# Substitutions in a minibinder against an ISAs1 family transposase

The target is an ISAs1 family transposase from *Allofrancisella inopinata*.

Target sequence: MSTKATASIFHHFEQVSDPRINRKKRHKLIDIFFMTITAVICGANNWVMIEEFCKSKEEWLNNILDLENGIPSHDTFGRVFAALNTQEFIECFNQWMKDI

Starting binder sequence: GKYVIVTVTLPSGRTIRVRVEDEARAKVVRRAGDRLKRLAEEMKSKSMSVSDLFLAFRAMAKDGRDANAGDDPDSPAALALIDALIYPEEDDQ

Predicted complex (target, then binder):
Amino acid sequence: MSTKATASIFHHFEQVSDPRINRKKRHKLIDIFFMTITAVICGANNWVMIEEFCKSKEEWLNNILDLENGIPSHDTFGRVFAALNTQEFIECFNQWMKDI
Amino acid sequence: GKYVIVTVTLPSGRTIRVRVEDEARAKVVRRAGDRLKRLAEEMKSKSMSVSDLFLAFRAMAKDGRDANAGDDPDSPAALALIDALIYPEEDDQ
């Protein structure tokens, strides 16, 4: 049983192209989005704070996500978001807002 | 058990009900809801390039500095909002 409940609320984000095409991916893109959005809503306001938040809540996150490789480093969060197709992410985020 | 119900208005205008232990936790949930609203507003209000997502997060950091960044994101209470978004309940049947 490897699929977690995040797919039900974040399914829109499956449409975002993964910018990491030629690298091993230790963390699913949708999990990176969930961790980032959750941390920001809870008050984190930079990538280091996002990493720290996720590490402090790793148990809670694992109940929802299947984090086989733990919490990404802040560099990983930053690189992924810097390379994303912003329009795709914004469209998916806005669709999620309409659905909730 | 005793609880407080917090009504959070989502950016769509819909509301969700979040149960927390007390009023101190309710304040944390309200702040999390306000951050979600601000994030949604940033996503709608700007023409964005690939790097602008990062700038949107930085803009929230500046607001946090002015409004009280340093809140311990008192994680159990703020996570109650996220739990309610993930597992919406058809309570009050």

All structures and outcomes here are computed predictions, and binding has not been measured.

## Candidate 1: leucine in place of Ala32, asparagine in place of Met48

In the starting binder, the first baseline, Ala32 of helix 1 rests on target Ile41. The binder's loop residue Met48 lies against target Ile90, and its backbone hydrogen-bonds to target Gln87. The predicted interface after these substitutions is far less stable. No reliable bound arrangement emerges, so contacts cannot show which change is responsible.

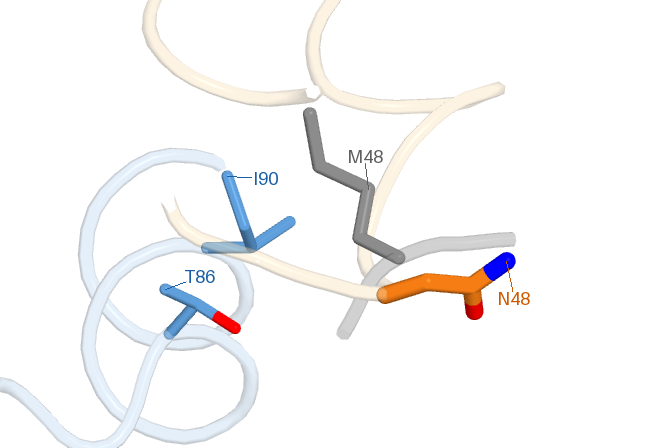
Asparagine (orange) in place of binder Met48 (gray), with target Thr86 and Ile90 in blue. Each close-up shows one of several predicted models, with close polar atoms joined by dashes; the text counts only contacts that most of the models share.

## Candidate 2: methionine in place of Lys44, glutamate in place of Asp83

Binder Lys44, in helix 1, grazes target Asn94, while binder Asp83, in helix 4, meets target Trp60. This variant seems, in prediction, to bind about as strongly as the baseline and is not retained. The longer glutamate adds a hydrogen bond to that tryptophan, without evident net benefit.

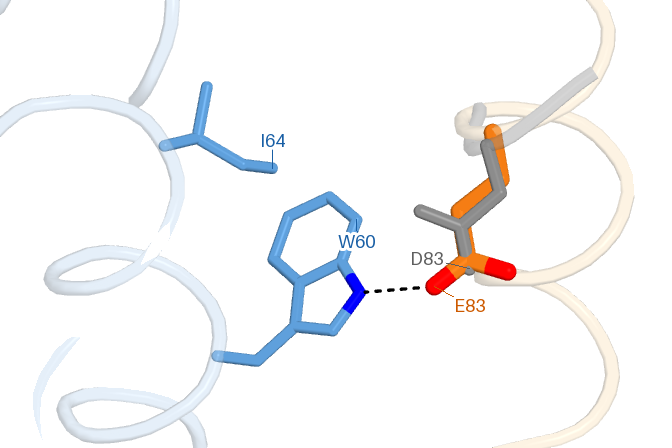
Glutamate in place of binder Asp83, with target Trp60 and Ile64.

## Candidate 3: alanine in place of Met43, aspartate in place of Ala78

Binder Met43, in helix 1, spans target Phe89, Ile90 and Phe93; binder Ala78, in helix 4, touches target Cys42. Predicted binding is worse than that of the baseline, which stands. The new alanine reaches only target Phe93, and binder Met48 and Leu53 also lose hydrophobic contacts. The aspartate stays against the cysteine, so either thinner packing or a poorly solvated charge could be responsible.

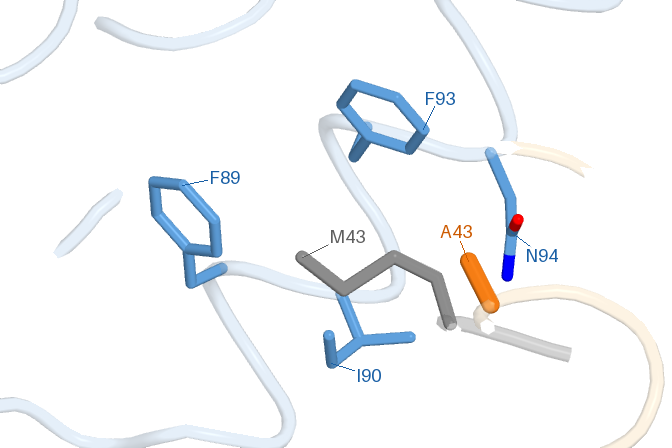
Alanine in place of binder Met43, with target Phe89, Ile90 and Phe93.

## Candidate 4: threonine in place of Arg58, glutamate in place of Asp83

Binder Arg58, in helix 2, has no consistent partner, and binder Asp83 meets target Trp60. The computed outcome for target engagement is an improvement, and both substitutions enter the baseline. The threonine touches target Asn45, and the glutamate again hydrogen-bonds to the tryptophan. The neutral result of candidate 2 suggests that the threonine contributes, but neither substitution is tested alone.

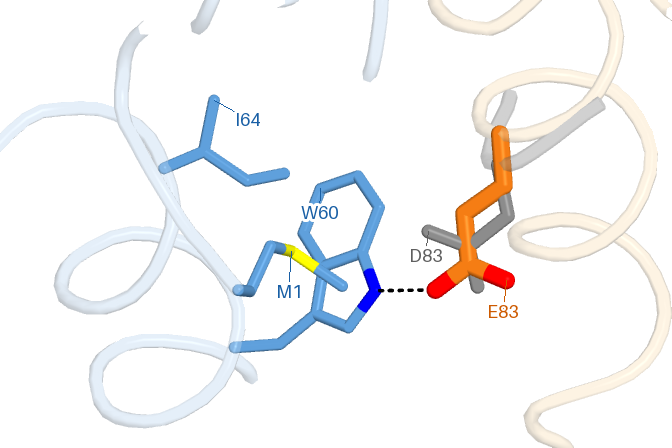
Glutamate in place of binder Asp83, with target Met1, Trp60 and Ile64.

## Candidate 5: aspartate in place of Phe54, asparagine in place of Ile86

Binder Phe54, in helix 2, lies against target Trp47, and binder Ile86, in helix 4, against target Phe34. The prediction points to a probable loss in affinity, and the pair is dropped. The aspartate scarcely reaches the tryptophan, while the asparagine shifts to target Ala7 and Ile9, hydrogen-bonding to the latter's backbone. That bond apparently cannot repay the loss of nonpolar packing on two aromatic rings.

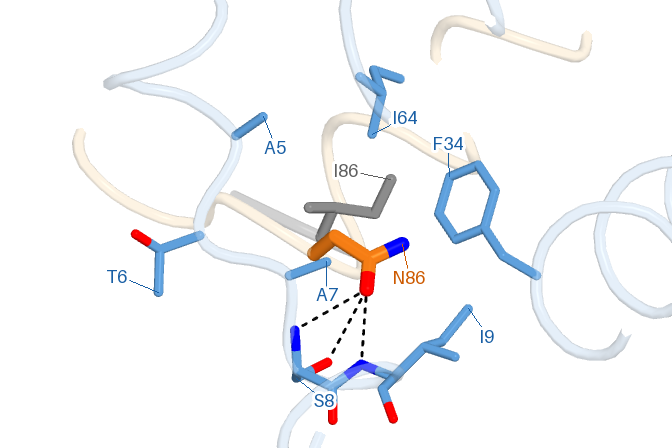
Asparagine in place of binder Ile86, with target Ala7, Ile9 and Phe34.

## Candidate 6: alanine in place of Pro73

Binder Pro73, in helix 3, only brushes target Lys57. The modelled interface after this substitution is plausibly more stable, and alanine joins the baseline. It forms a backbone-to-backbone hydrogen bond with target Cys42 and, along with binder Ala69, settles against target Gly43. Proline lacks an amide hydrogen and restricts the chain, so replacing it probably lets the two backbones pair.

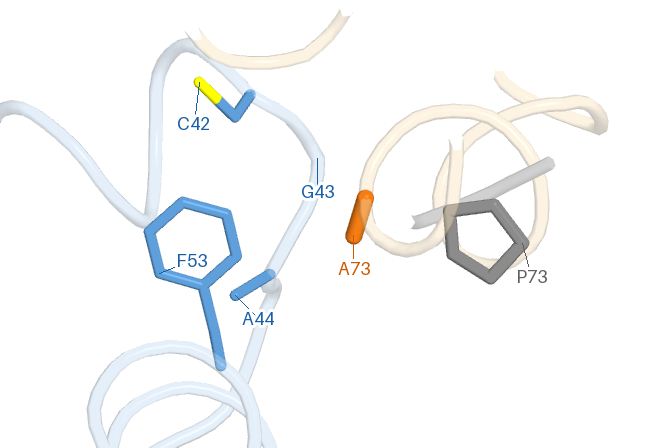
Alanine in place of binder Pro73, with target Cys42 and Gly43.

## Candidate 7: leucine in place of Ala40, valine in place of Leu81

Binder Ala40, in helix 1, sits against target Met97; binder Leu81, in helix 4, grazes target Ile41. The variant is predicted to bind far less strongly than the baseline and is discarded. The new leucine reaches target Met97 and Ile100, while the valine has no lasting contact. Binder Pro11 and Leu36 lose target Met97, and binder Arg35 loses its hydrogen bond to target Ile41. Added bulk may wedge helix 1 away, although the valine could also contribute.

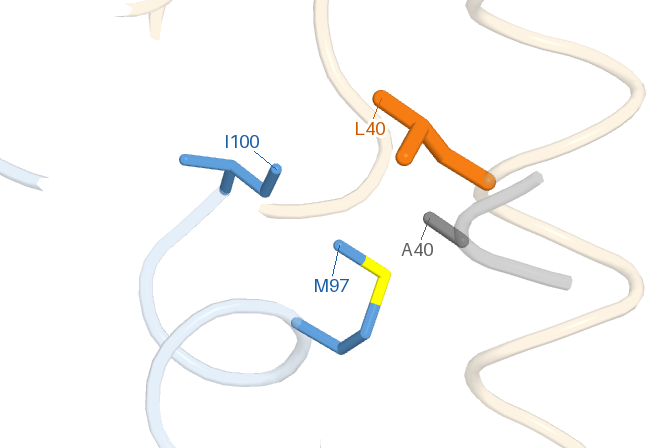
Leucine in place of binder Ala40, with target Met97 and Ile100 and the old binder overlaid on the new pose.

## Candidate 8: isoleucine in place of Ala73, asparagine in place of Leu79

Binder Ala73 pairs with target Cys42 and touches target Gly43; binder Leu79, in helix 4, contacts target Phe53, Lys57 and Trp60. Computed binding is worse than that of the baseline, so neither change is kept. The isoleucine preserves the backbone bond and reaches target Ala44 and Phe53. The asparagine hydrogen-bonds to target Lys57 but leaves the phenylalanine, suggesting that a polar group suits this largely aromatic patch poorly, though its effect is not isolated.

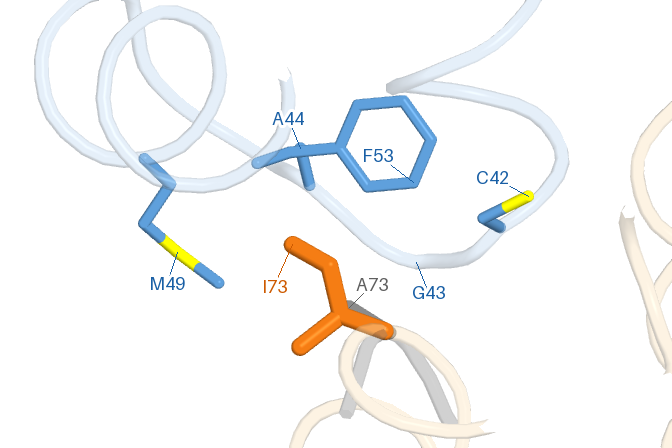
Isoleucine in place of binder Ala73, with target Cys42, Ala44 and Phe53.

## Candidate 9: leucine in place of Lys44

Binder Lys44 makes only glancing contact with target Asn94. The predicted outcome for engagement is no change, and lysine stays. Leucine touches the asparagine just as lightly, as methionine does in candidate 2, so this position is probably too peripheral to matter much.

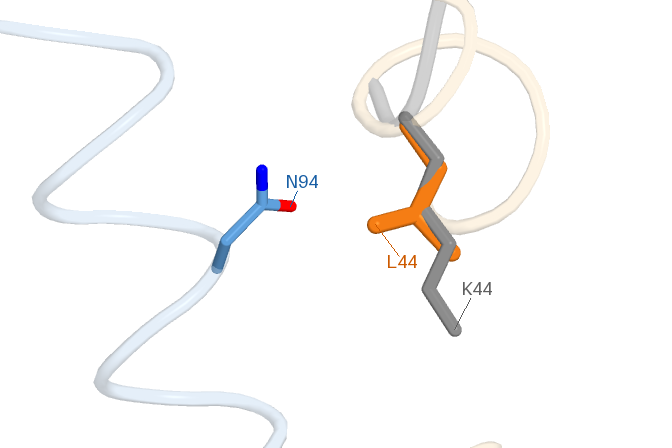
Leucine in place of binder Lys44, with target Asn94.

## Candidate 10: tyrosine in place of Phe54

Binder Phe54 leans on target Trp47. The likeliest reading is no real difference in predicted affinity, and phenylalanine stays. Tyrosine maintains the contact that aspartate largely gives up in candidate 5, suggesting that the ring does the work and the hydroxyl adds little.

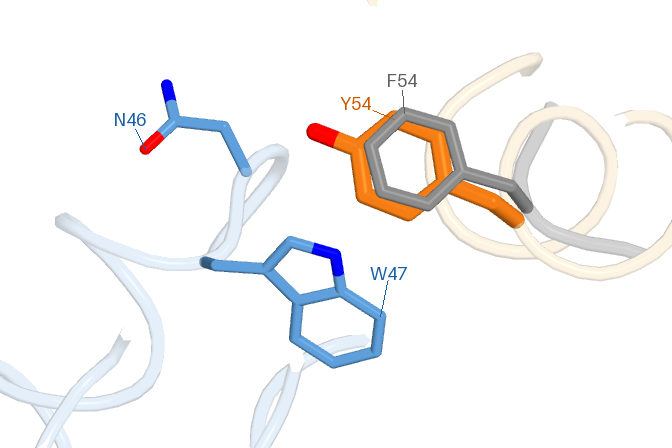
Tyrosine in place of binder Phe54, with target Asn46 and Trp47.

## Candidate 11: lysine in place of Leu53

Binder Leu53, in helix 2, contacts target Phe89. The modelled interface is plausibly as stable as before, and the baseline is unchanged. Lysine lies against target Ile90 instead, and binder Ser51 picks up target Phe81. The lysine's long hydrocarbon stem may supply enough nonpolar surface to replace leucine.

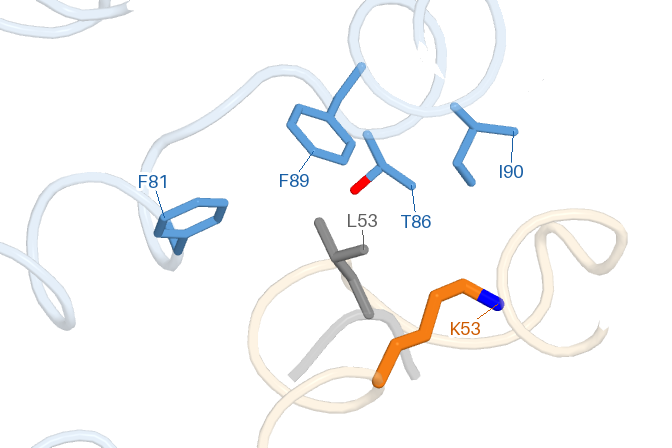
Lysine in place of binder Leu53, with target Phe81, Phe89 and Ile90.

## Candidate 12: alanine in place of Arg35, leucine in place of Ala69

Binder Arg35, in helix 1, lies along target Ile41 and Gly43 and hydrogen-bonds to the former's backbone. Binder Ala69, in helix 3, touches the same glycine. This variant is expected to bind far less strongly than the baseline and is set aside. The new alanine keeps only its packing against the isoleucine, the leucine moves onto target Met49 and Phe53, and binder Ala73 loses its backbone bond. Either substitution could upset the close fit around the glycine.

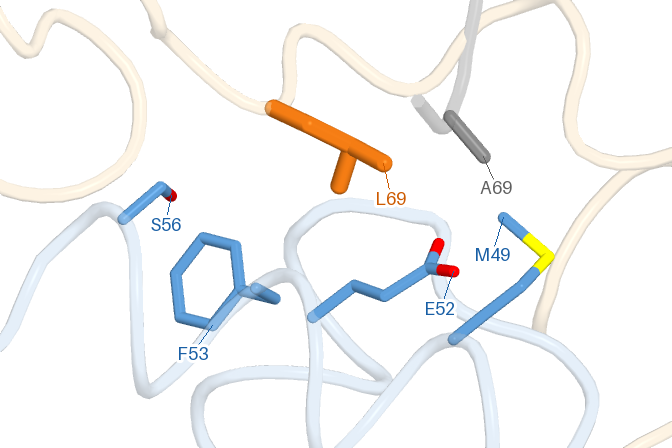
Leucine in place of binder Ala69, with target Met49 and Phe53 and the old binder overlaid on the new pose.

## Candidate 13: tyrosine in place of Ala32

Binder Ala32 sits directly against target Ile41. Predicted binding is far worse than that of the baseline, and alanine stays. Tyrosine adds packing and a hydrogen bond to the backbone of target Cys42, but binder Ala73 loses its own bond there, and binder Ile82 loses target Phe34. The ring probably needs more room than the site offers, gaining contacts at its neighbours' expense.

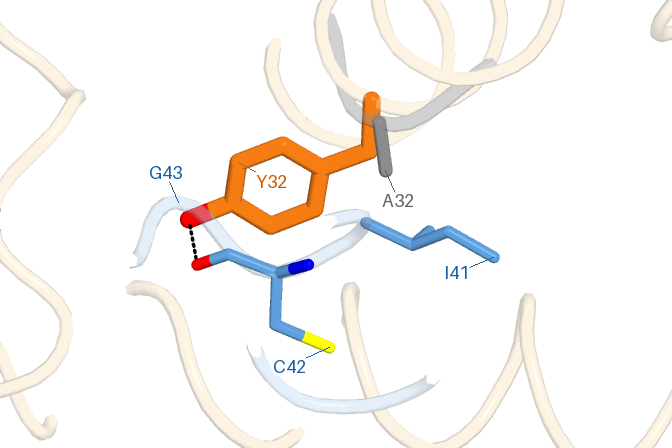
Tyrosine in place of binder Ala32, with target Ile41, Cys42 and Gly43.

## Candidate 14: valine in place of Phe57, methionine in place of Ala73

Binder Phe57, in helix 2, touches target Val40, while binder Ala73 engages target Cys42 and Gly43. The computed outcome for engagement is no change, and neither substitution is adopted. Valine preserves the phenylalanine's contact. Methionine gives up the bond to the cysteine but spreads over target Gly43, Ala44, Met49 and Phe53, and its backbone hydrogen-bonds to target Lys57, which may compensate.

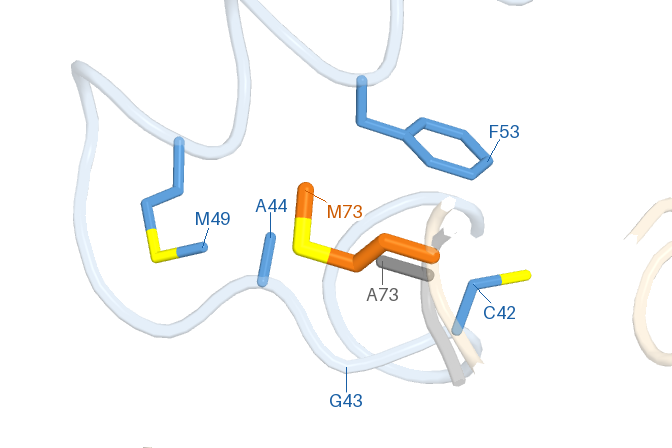
Methionine in place of binder Ala73, with target Gly43, Ala44, Met49 and Phe53.

## Candidate 15: valine in place of Ile86

In the current baseline, binder Ile86 touches target Thr6, Phe34 and Trp60. The prediction suggests no real difference in affinity, so isoleucine remains. Valine retains only the phenylalanine contact, which may be the one that counts, since it is missing from the poorer candidate 5.

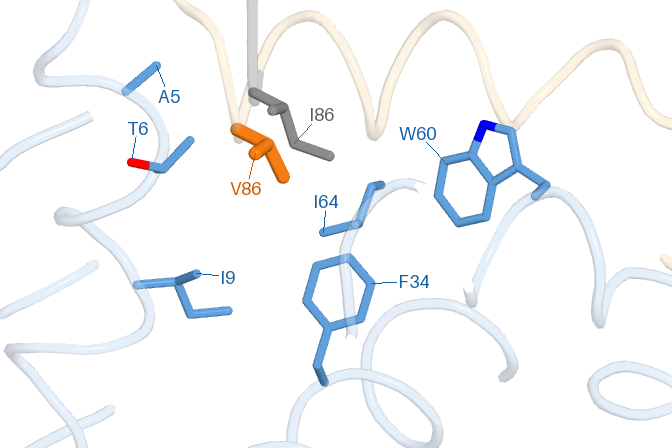
Valine in place of binder Ile86, with target Thr6, Phe34 and Trp60.

## Candidate 16: asparagine in place of Leu39, alanine in place of Met43

Binder Leu39 and Met43 both cover target Phe93 from helix 1. The methionine also touches target Phe89 and makes a backbone hydrogen bond to target Asn94. The predicted interface is far less stable, and the baseline holds. The binder cannot be placed reliably, though stripping two hydrophobic side chains from one aromatic patch is a plausible cause.

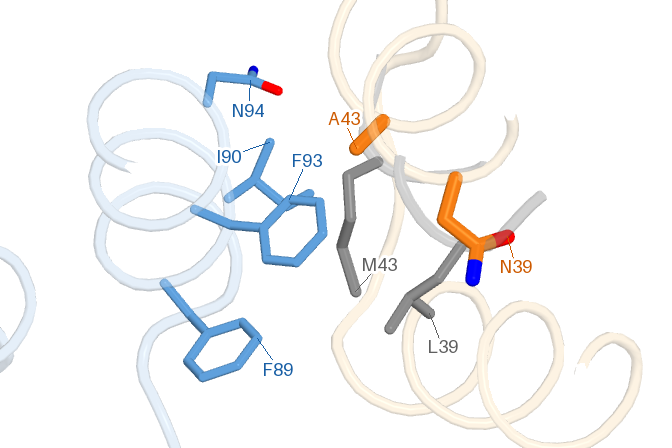
Asparagine in place of binder Leu39 and alanine in place of binder Met43, with target Phe89 and Phe93.

## Candidate 17: leucine in place of Glu83

Binder Glu83 both lies against target Trp60 and hydrogen-bonds to it. As modelled, the variant seems to bind about as strongly as the baseline, which keeps glutamate. Leucine preserves the packing without the bond, implying that the bond contributes little.

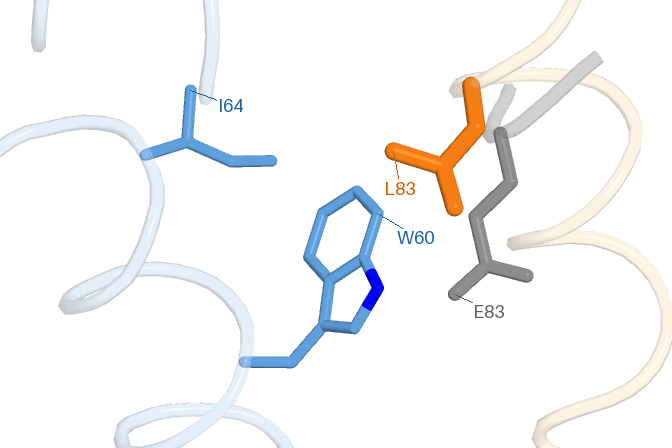
Leucine in place of binder Glu83, with target Trp60 and Ile64.

## Candidate 18: lysine in place of Leu39, isoleucine in place of Ser75

Binder Leu39 covers target Phe93, and binder Ser75, in a loop, skims target Lys57. Computed binding is far worse than that of the baseline, and the pair is dropped. There is no dependable complex to inspect. Together with candidate 16, this suggests that binder position 39 needs a nonpolar residue, although both candidates carry a second substitution.

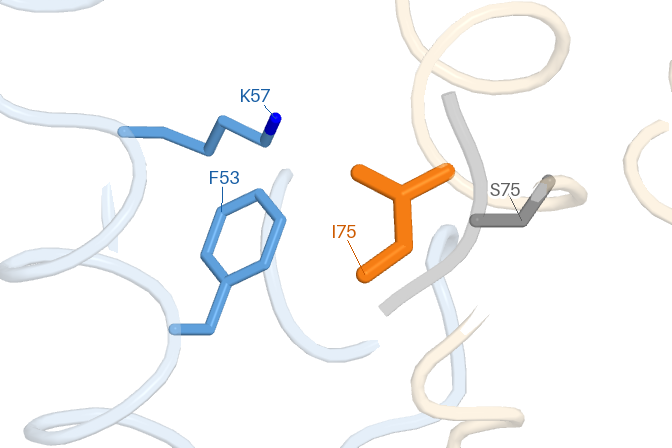
Isoleucine in place of binder Ser75, with target Phe53 and Lys57.

## Candidate 19: aspartate in place of Ala32, leucine in place of Phe57

Binder Ala32 and Phe57 touch target Ile41 and Val40, respectively. The prediction indicates a probable large loss in affinity, and neither change is kept. Both new residues retain those partners, but binder Ala69 loses target Gly43 and binder Ala73 its backbone bond. Because valine is tolerated at binder position 57 in candidate 14, the likelier cause is the larger, charged aspartate in a tight nonpolar site.

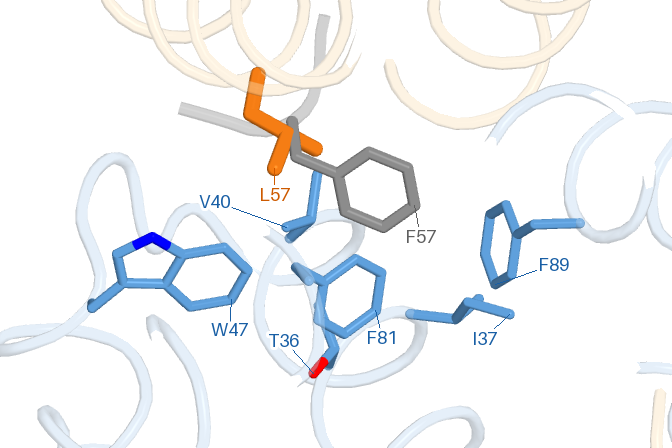
Leucine in place of binder Phe57, with target Thr36, Val40 and Trp47.

## The resulting design and what the predictions favor

The best design is candidate 6, predicted to bind far better than the start. It carries threonine in place of Arg58, alanine in place of Pro73 and glutamate in place of Asp83.

Final binder sequence: GKYVIVTVTLPSGRTIRVRVEDEARAKVVRRAGDRLKRLAEEMKSKSMSVSDLFLAFTAMAKDGRDANAGDDADSPAALALIEALIYPEEDDQ

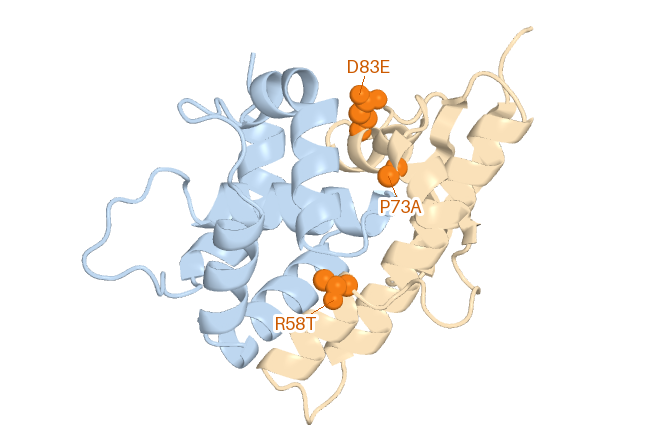
The final complex, with the target pale blue, the binder pale orange and side chains that differ from the start as orange spheres.

The predictions favor a close fit around target Ile41, Cys42 and Gly43. On the binder, this means alanine at 32, arginine at 35, a small residue at 69 and a residue other than proline at 73, where backbone pairing or broader packing appears to serve.

They also favor nonpolar cover for the target's aromatic residues: binder Leu39 and Met43 over target Phe93, an aromatic ring at binder position 54 beside target Trp47, and aliphatic side chains at binder positions 79, 82 and 86 across target Phe34, Phe53 and Trp60. Much of this is inferred from paired substitutions, and position 82 rests on contacts alone. Binder positions 44, 53, 83 and probably 57 are more permissive.

The changes to avoid, by these predictions, are added bulk or charge at binder position 32, possibly bulk at 40 and 69, and small or polar replacements for the hydrophobic anchors, even when they bring a new hydrogen bond.